# Editing a minibinder against a DUF1857-domain-containing protein

The target is a DUF1857-domain-containing protein from Geoglossaceae, or possibly one domain of it.

Target sequence: MLFPFAYTVPINPPSASPMLTKDEVWSGLIKKARRAQDYIPIIDHCEIVSEDKDGLVRDVNIKPGFFMPEGLVREEVKWVEKVRLDYTIKGDSPRSIVNLLSEGGGEGELYLTFIFEFNKDVEPGSQEEADTWALYHAGAKKSVEHTVKIIREKKAQELL

Starting binder sequence: SELVEEFYRRSKRIKDKYKDILTTRRLSEEELEELLDSFREEMFRAFDDSARKLKAAGLSTSDLIKMLDTYLEFNVEVFEEAGRIIKEQRNQ

Backbone model:
Amino acid sequence: MLFPFAYTVPINPPSASPMLTKDEVWSGLIKKARRAQDYIPIIDHCEIVSEDKDGLVRDVNIKPGFFMPEGLVREEVKWVEKVRLDYTIKGDSPRSIVNLLSEGGGEGELYLTFIFEFNKDVEPGSQEEADTWALYHAGAKKSVEHTVKIIREKKAQELL
Amino acid sequence: SELVEEFYRRSKRIKDKYKDILTTRRLSEEELEELLDSFREEMFRAFDDSARKLKAAGLSTSDLIKMLDTYLEFNVEVFEEAGRIIKEQRNQ
Repeated sequence: MLFPFAYTVPINPPSASPMLTKDEVWSGLIKKARRAQDYIPIIDHCEIVSEDKDGLVRDVNIKPGFFMPEGLVREEVKWVEKVRLDYTIKGDSPRSIVNLLSEGGGEGELYLTFIFEFNKDVEPGSQEEADTWALYHAGAKKSVEHTVKIIREKKAQELL
Repeated sequence: SELVEEFYRRSKRIKDKYKDILTTRRLSEEELEELLDSFREEMFRAFDDSARKLKAAGLSTSDLIKMLDTYLEFNVEVFEEAGRIIKEQRNQ
């Protein structure tokens, strides 16, 4: 069955220090696309297969297989500069992830949203479905929050 | 759960080992990057091993989330320490 889920965080809530600019967040998201293992706990390693100005193709080794199927997968990444990255895994269990960077109305008002569309062979109404929703929602929340935290820490230490 | 506590202790030992190396050695940025890759791989193996045990024992989503929280927290601790070292070395 298809599991669509998403999570959004404010990038610069009132307590945030240092403040992050759109360009700094974008730079961090591109680094994440190149070295996902530094941000995502279930990724063993990734290797860039090809890259151009608008995207890349990478091979990603997934372990363990609790959040998504274990193994080597080829992921296509396409981006629109400073707006979004679209990650696609094709095949028998196709998956997509969008990293959306958006602005609000105020100065420094930025939001990061991750949108997931995962297919998993699960019986509707089962306990496995309920457990999958709980895991996916927690994983989305932690993935977005951790990404912003790492990007902010890199800026605080002048490593962006 | 006993598996969550086991993972906490194992991952804490790994974290403490790498923080000690960072605070007692002067490393080039290349050596530091290699050290951080080694830390990530060791933490990843610990997490993978414990998650598999939890799944075999009848996987509690709550326990898996606790292990993930520990994993992320300890990664950040080592990353923050490495960042301080890089910044200090660039200022010398």

Every structure here, like every gain, loss or tie, is computed rather than measured.

## Design 1: p.Glu33Asp

The predicted effect of p.Glu33Asp is unfavorable for binding. Neither acid holds a steady target contact from this spot on binder helix 2. Farther along, binder Asp37 loses its salt bridge to target Arg35, and binder Arg40 its hydrogen bond to the backbone of target Asp44, so the cost may be indirect. The starting binder remains the incumbent.

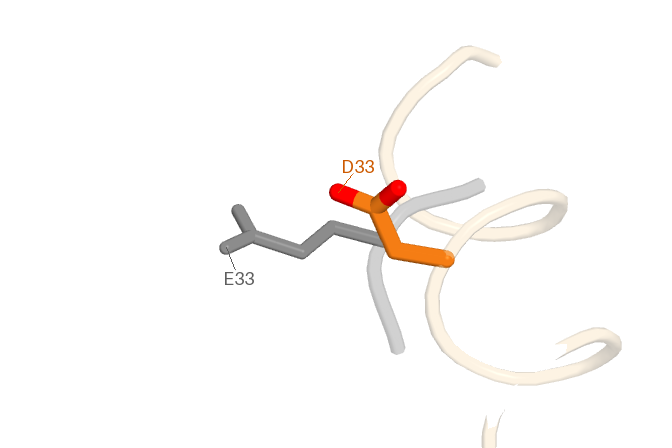
The p.Glu33Asp site, with the old side chain gray and the new one orange; target residues, blue in other close-ups, are too distant to be drawn. Dashes in these pictures mark polar contacts in a single prediction; the text goes by what most predictions agree on, which may be fewer bonds.

## Design 2: p.Ile65Tyr

The binder carrying p.Ile65Tyr is predicted to bind far less well than the incumbent. Ile65, on binder helix 3, rests against target Ala138, whereas the tyrosine cannot be placed with confidence. A large ring may not fit so close to the target helix, but there are no reliable new contacts to confirm that. Isoleucine stays.

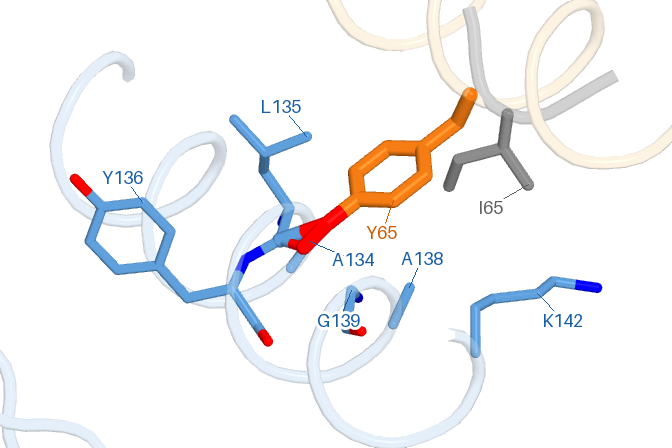
The p.Ile65Tyr edit near target Ala134, Leu135, Ala138 and Lys142.

## Design 3: p.Phe47Ile

In the modelled complex, p.Phe47Ile sharply reduces affinity. Phe47 on binder helix 2 lies against target Pro64, while isoleucine meets target Phe67 instead. Aromatic faces pair well with proline rings, and a shorter, branched side chain probably cannot supply that flat surface. Binder Asp37 and Arg40 also lose their polar links to target Arg35 and Asp44. The edit is dropped.

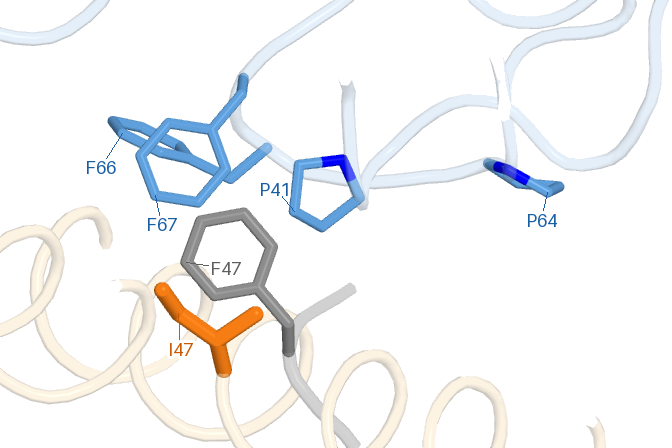
The p.Phe47Ile edit with target Pro41, Pro64, Phe66 and Phe67.

## Design 4: p.Phe44Leu

For p.Phe44Leu, the computed effect on binding is favorable. Phe44 on binder helix 2 spreads over target Pro41 through Asp44 and reaches Lys63, while leucine touches only Asp44. However, binder Tyr71 gains a hydrogen bond to the backbone of target Pro41, and binder Asp37 no longer sits near the like charge of target Asp38. The smaller side chain may let its neighbors settle more comfortably. This design becomes the incumbent.

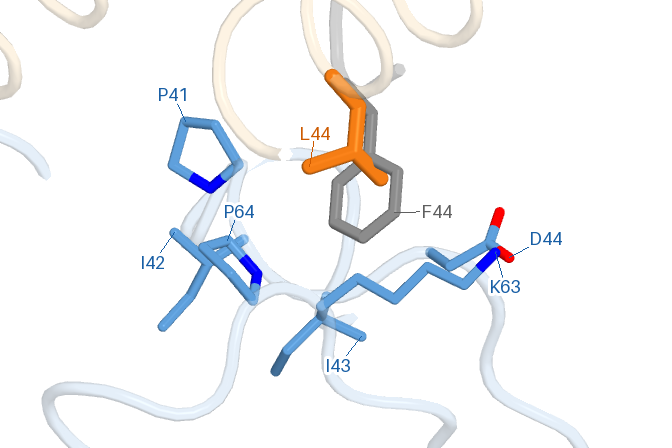
The p.Phe44Leu edit with target Pro41 through Asp44, Lys63 and Pro64.

## Design 5: p.Val76Phe

With p.Val76Phe, the binder outperforms the incumbent in predicted binding. Val76 on binder helix 3 reaches only target Lys149, and phenylalanine extends that contact to Ile150 and Glu153. Even charged residues have nonpolar stems, so the ring plausibly covers useful surface that valine leaves exposed. Phe76 is carried forward alongside Leu44.

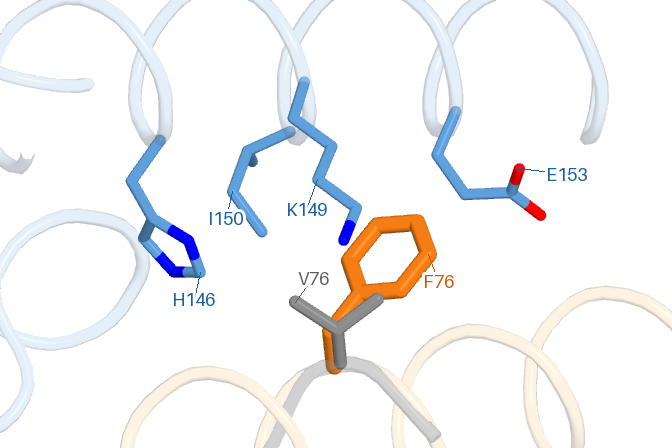
The p.Val76Phe edit with target His146, Lys149, Ile150 and Glu153.

## Design 6: p.Glu33Asp + p.Thr61Val + p.Arg84Asn

Together, p.Glu33Asp + p.Thr61Val + p.Arg84Asn enhance the modelled affinity. On binder helix 3, Val61 swaps threonine's hydroxyl for a methyl group and touches target Asp131 and Ala134 as well as Leu135. Binder Asn84 hydrogen-bonds to target Gln157, which arginine only grazes. Binder Asp33, on helix 2, still has no steady partner.

The helix 3 edits look the likelier contributors, since p.Glu33Asp alone fares worse in design 1, but neither is tested separately. All three enter the incumbent.

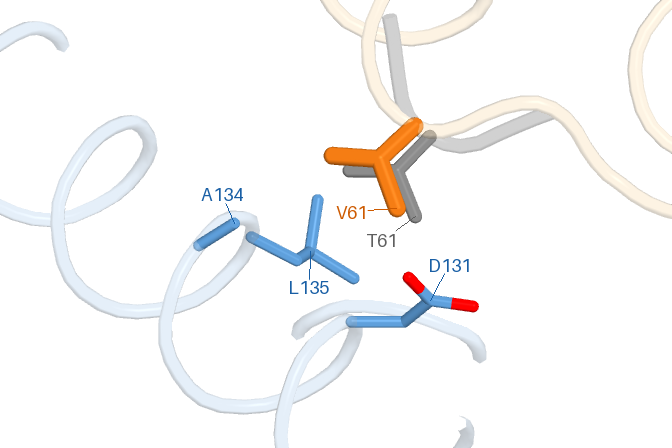
The p.Thr61Val edit with target Asp131, Ala134 and Leu135.

## Design 7: p.Leu64Ile

The expected effect of p.Leu64Ile on binding is neutral. Either isomer on binder helix 3 contacts target Phe66 and Leu135, which suggests that this hydrophobic patch tolerates a change in branching. The incumbent keeps Leu64.

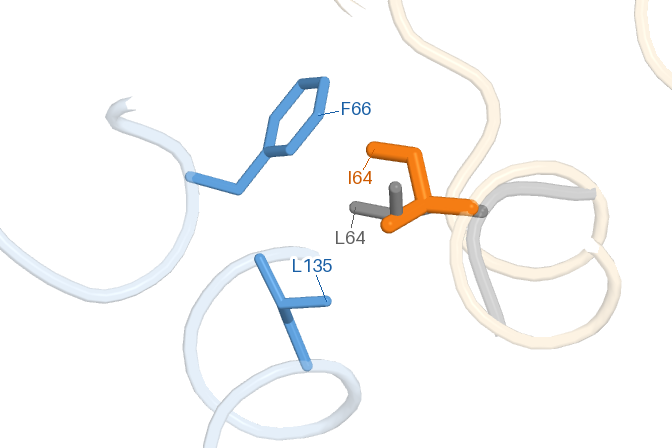
The p.Leu64Ile edit with target Phe66 and Leu135.

## Design 8: p.Glu80Arg

The binder carrying p.Glu80Arg roughly matches the incumbent in predicted binding. Arginine on binder helix 3 removes a like-charge pairing with target Glu153, while still leaning on that residue and keeping the backbone hydrogen bond to target Gln157. No salt bridge forms, though, and binder Lys87 loses contact with target Ala156 and Glu158, which may offset any relief. Glu80 stays.

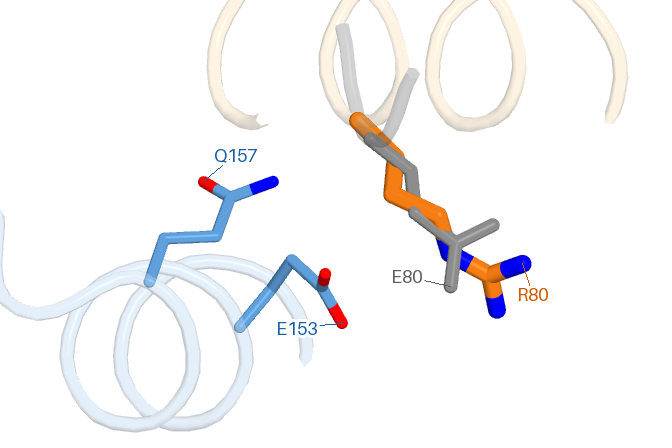
The p.Glu80Arg edit with target Glu153 and Gln157.

## Design 9: p.Gly83Arg + p.Asn84Met + p.Lys87His

In the computed complex, p.Gly83Arg + p.Asn84Met + p.Lys87His greatly reduces affinity. All three sit near the end of binder helix 3. Gly83 only skims target Gln157 and Leu159, whereas arginine presses against Lys154 and Gln157. Binder Met84 lacks asparagine's amide and hydrogen-bonds to target Gln157 through its backbone instead. Binder His87 trades lysine's hydrogen bond to the backbone of target Ala156 for bonds to those of Gln157 and Leu160.

Binder Glu80 also loses its bond to target Gln157. Crowding at position 83 is a plausible cause, but the edits are not separated here. None is kept.

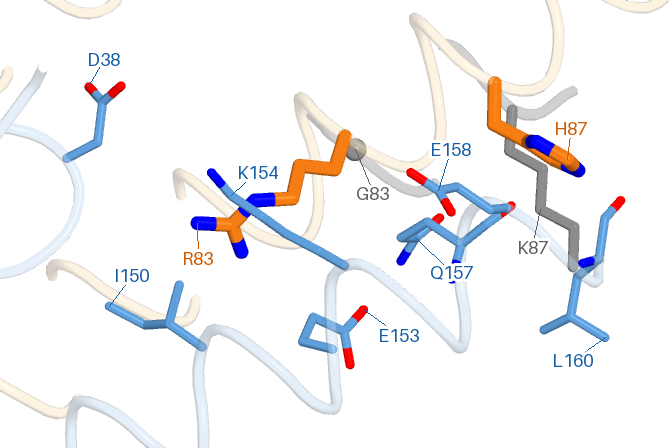
The p.Lys87His + p.Gly83Arg edits near target Glu153, Lys154, Gln157, Glu158 and Leu160.

## Design 10: p.Ile86Leu

The modelled effect of p.Ile86Leu is unfavorable for binding. Ile86, late in binder helix 3, just brushes target Leu159, and leucine makes fuller contact with it. That would ordinarily seem helpful, so the contacts do not explain the result. The incumbent retains Ile86.

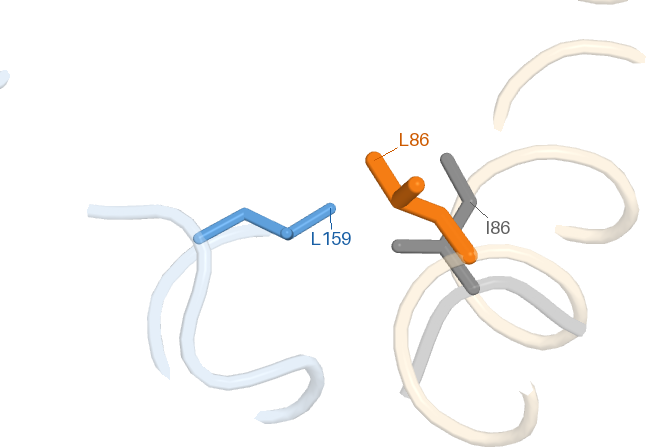
The p.Ile86Leu edit with target Leu159.

## Design 11: p.Glu41Asp

With p.Glu41Asp, the binder is expected to bind about as well as the incumbent. Neither residue has a lasting target contact from this position on binder helix 2, and the charge is unchanged, so a tie is unsurprising. Glu41 stays.

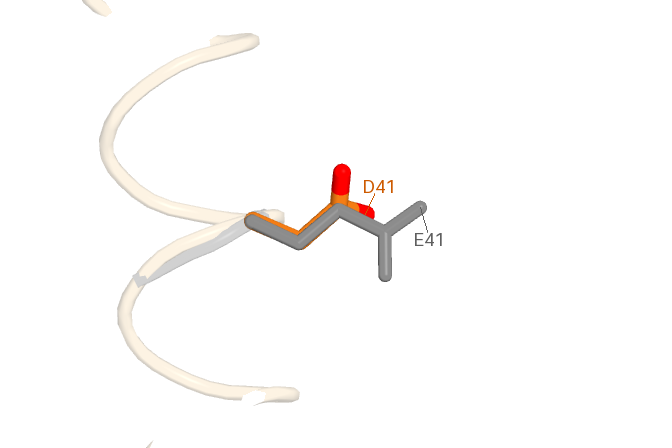
The p.Glu41Asp site, with no target residue near enough to be drawn.

## Design 12: p.Glu80Lys

For the modelled complex, p.Glu80Lys is an essentially affinity-neutral change. Like arginine at this helix 3 position, lysine removes the like-charge pairing but keeps the packing against target Glu153 and the backbone hydrogen bond to target Gln157. Binder Phe79 gains contact with target Ile150, Glu153 and Lys154, while binder Lys87 again lets go of target Ala156 and Glu158. Gains and losses may cancel, and the incumbent stands.

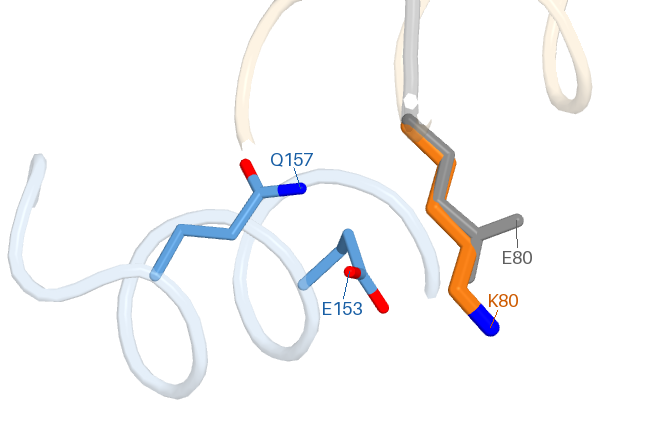
The p.Glu80Lys edit with target Glu153 and Gln157.

## Design 13: p.Glu41Asp + p.Leu44Trp + p.Asp69Tyr

The predicted effect of p.Glu41Asp + p.Leu44Trp + p.Asp69Tyr is unfavorable for binding. The binder shifts on the target. On its helix 2, Trp44 gives up leucine's contact with target Asp44 and reaches Pro64 and Gly65, while binder Phe47 comes off that proline. Binder Asp41 now forms a salt bridge with target Lys63 but also approaches the negative Asp44.

On binder helix 3, Tyr69 lies against target Ala138 and Lys142, and the salt bridge to that lysine passes from binder Asp69 to Glu73. Tryptophan's bulk or the loss of Asp69 could each be responsible. The set is discarded.

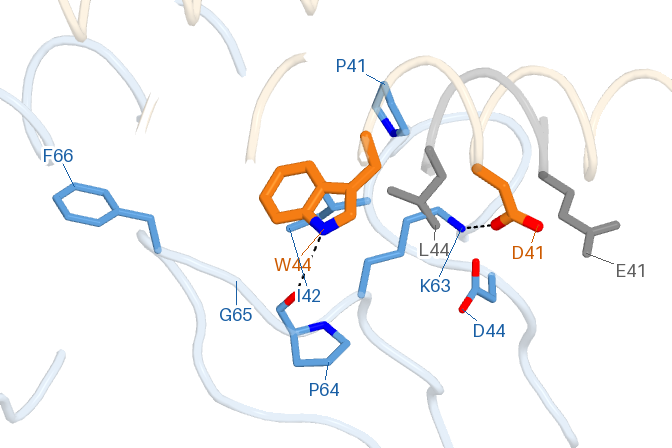
The p.Leu44Trp + p.Glu41Asp edits near target Ile42, Asp44, Lys63, Pro64 and Gly65.

## Design 14: p.Lys55Gln + p.Gly83Val + p.Lys87Gln

The binder carrying p.Lys55Gln + p.Gly83Val + p.Lys87Gln falls far short of the incumbent in computed binding. Gln55 on binder helix 2 settles against target Phe66, which lysine hardly reaches. On binder helix 3, Val83 puts a branched side chain against target Glu153 and Gln157, and Gln87 bonds to the target backbone at Gln157 instead of Ala156.

As in design 9, replacing Gly83 coincides with losing the hydrogen bond from binder Glu80 to target Gln157. That hints at a need for clearance, although other edits accompany both replacements. The incumbent is unchanged.

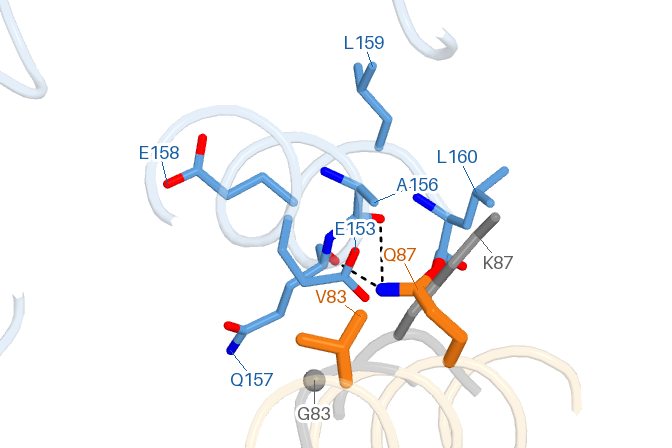
The p.Lys87Gln + p.Gly83Val edits, with the old binder laid onto the new pose, near target Glu153 and Ala156 through Leu160.

## Design 15: p.Lys87His

On its own, p.Lys87His leaves the complex's predicted affinity about the same. Histidine on binder helix 3 preserves lysine's packing against target Gln157 and Glu158, and the hydrogen bond to the target backbone moves from Ala156 to Gln157. This tolerance suggests that the large loss in design 9 comes from the other edits or their combination. Lys87 stays.

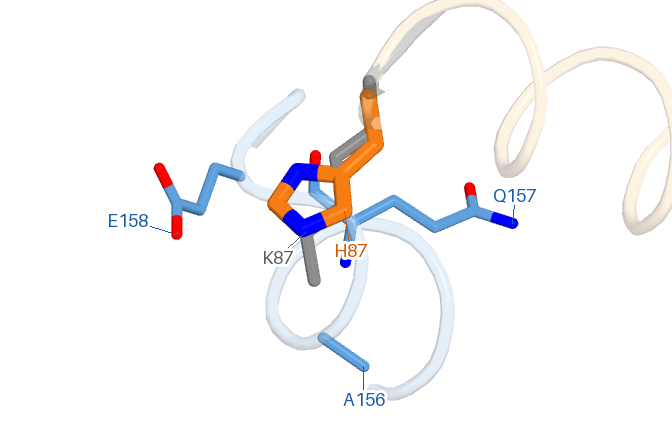
The p.Lys87His edit with target Ala156, Gln157 and Glu158.

## Design 16: p.Asn75Asp

For p.Asn75Asp, the computed effect on binding is strongly unfavorable. Asn75 on binder helix 3 has only glancing contact with target Pro41, and aspartate has equally faint contact with target His146. These contacts do not explain so large a loss. One possibility is that the interface partly shields the new charge from water without offering it a good partner. The edit is dropped.

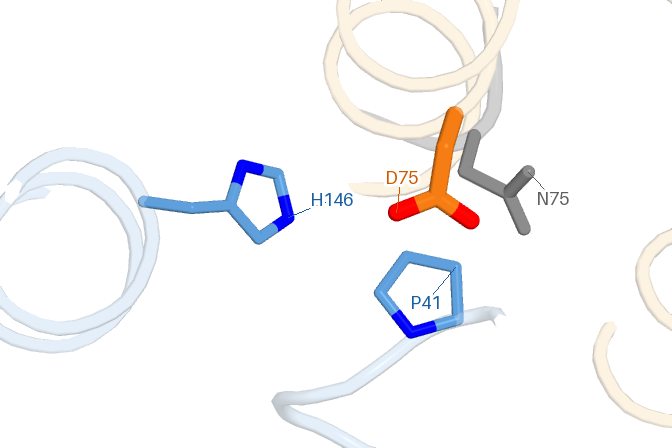
The p.Asn75Asp edit with target Pro41 and His146.

## Design 17: p.Tyr71Trp

With p.Tyr71Trp, the binder underperforms the incumbent in modelled binding. Tyr71 on binder helix 3 both rests on target Pro41 and hydrogen-bonds to its backbone. Tryptophan extends the packing to target Ile42 and Phe67 but loses that bond, and binder Arg40 loses a salt bridge to target Asp38. The broader ring apparently cannot repay these polar losses, and Tyr71 stays.

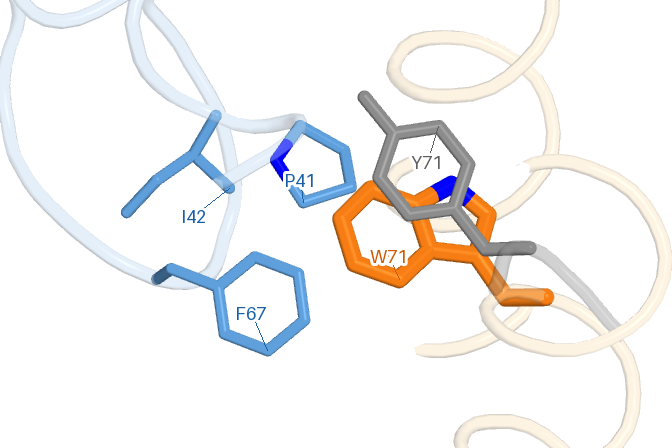
The p.Tyr71Trp edit with target Pro41, Ile42 and Phe67.

## What the predictions favor

The overall best is design 6, which carries p.Glu33Asp + p.Phe44Leu + p.Thr61Val + p.Val76Phe + p.Arg84Asn. Its interface is modelled with confidence, and it is predicted to bind far better than the starting binder.

Final binder sequence: SELVEEFYRRSKRIKDKYKDILTTRRLSEEELDELLDSFREEMLRAFDDSARKLKAAGLSVSDLIKMLDTYLEFNFEVFEEAGNIIKEQRNQ

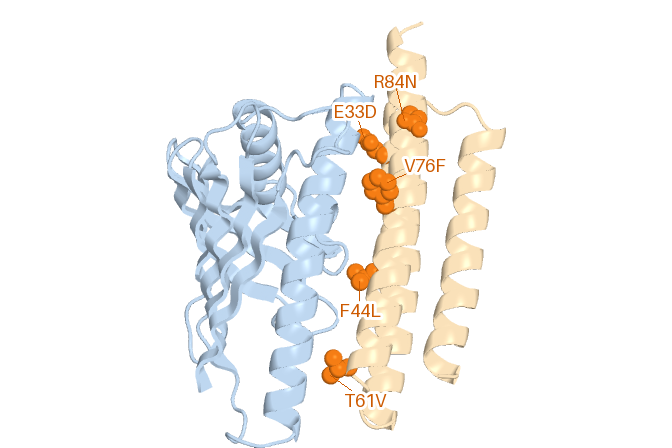
The whole final complex, with the target pale blue, the binder pale orange and side chains that differ from the start as orange spheres.

On binder helix 2, the predictions favor a medium-sized hydrophobic residue, leucine, at position 44, and an aromatic ring at 47 against target Ile42, Pro64 and Phe66. Binder Arg40 and Arg52 flank this patch with salt bridges to target Asp38 and Glu70.

On binder helix 3, they favor aliphatic residues at 64 and 65, tyrosine at 71 to bond with the backbone of target Pro41, and phenylalanine at 76 across target Lys149 and Glu153. Binder Leu68, Asp69 and Leu72 gather around target Lys142. Binder Val61 and Asn84 add packing and a hydrogen bond, though their support comes only as part of a set.

In these models, reversing the charge at binder position 80 brings no clear gain, and histidine is tolerated at 87. The predictions argue most strongly against isoleucine at 47, tyrosine at 65 and aspartate at 75, and also against tryptophan at 71 and leucine at 86. With less certainty, they favor avoiding a large ring at 44 and keeping glycine at 83, where leaving room for the target appears to matter more than adding contact.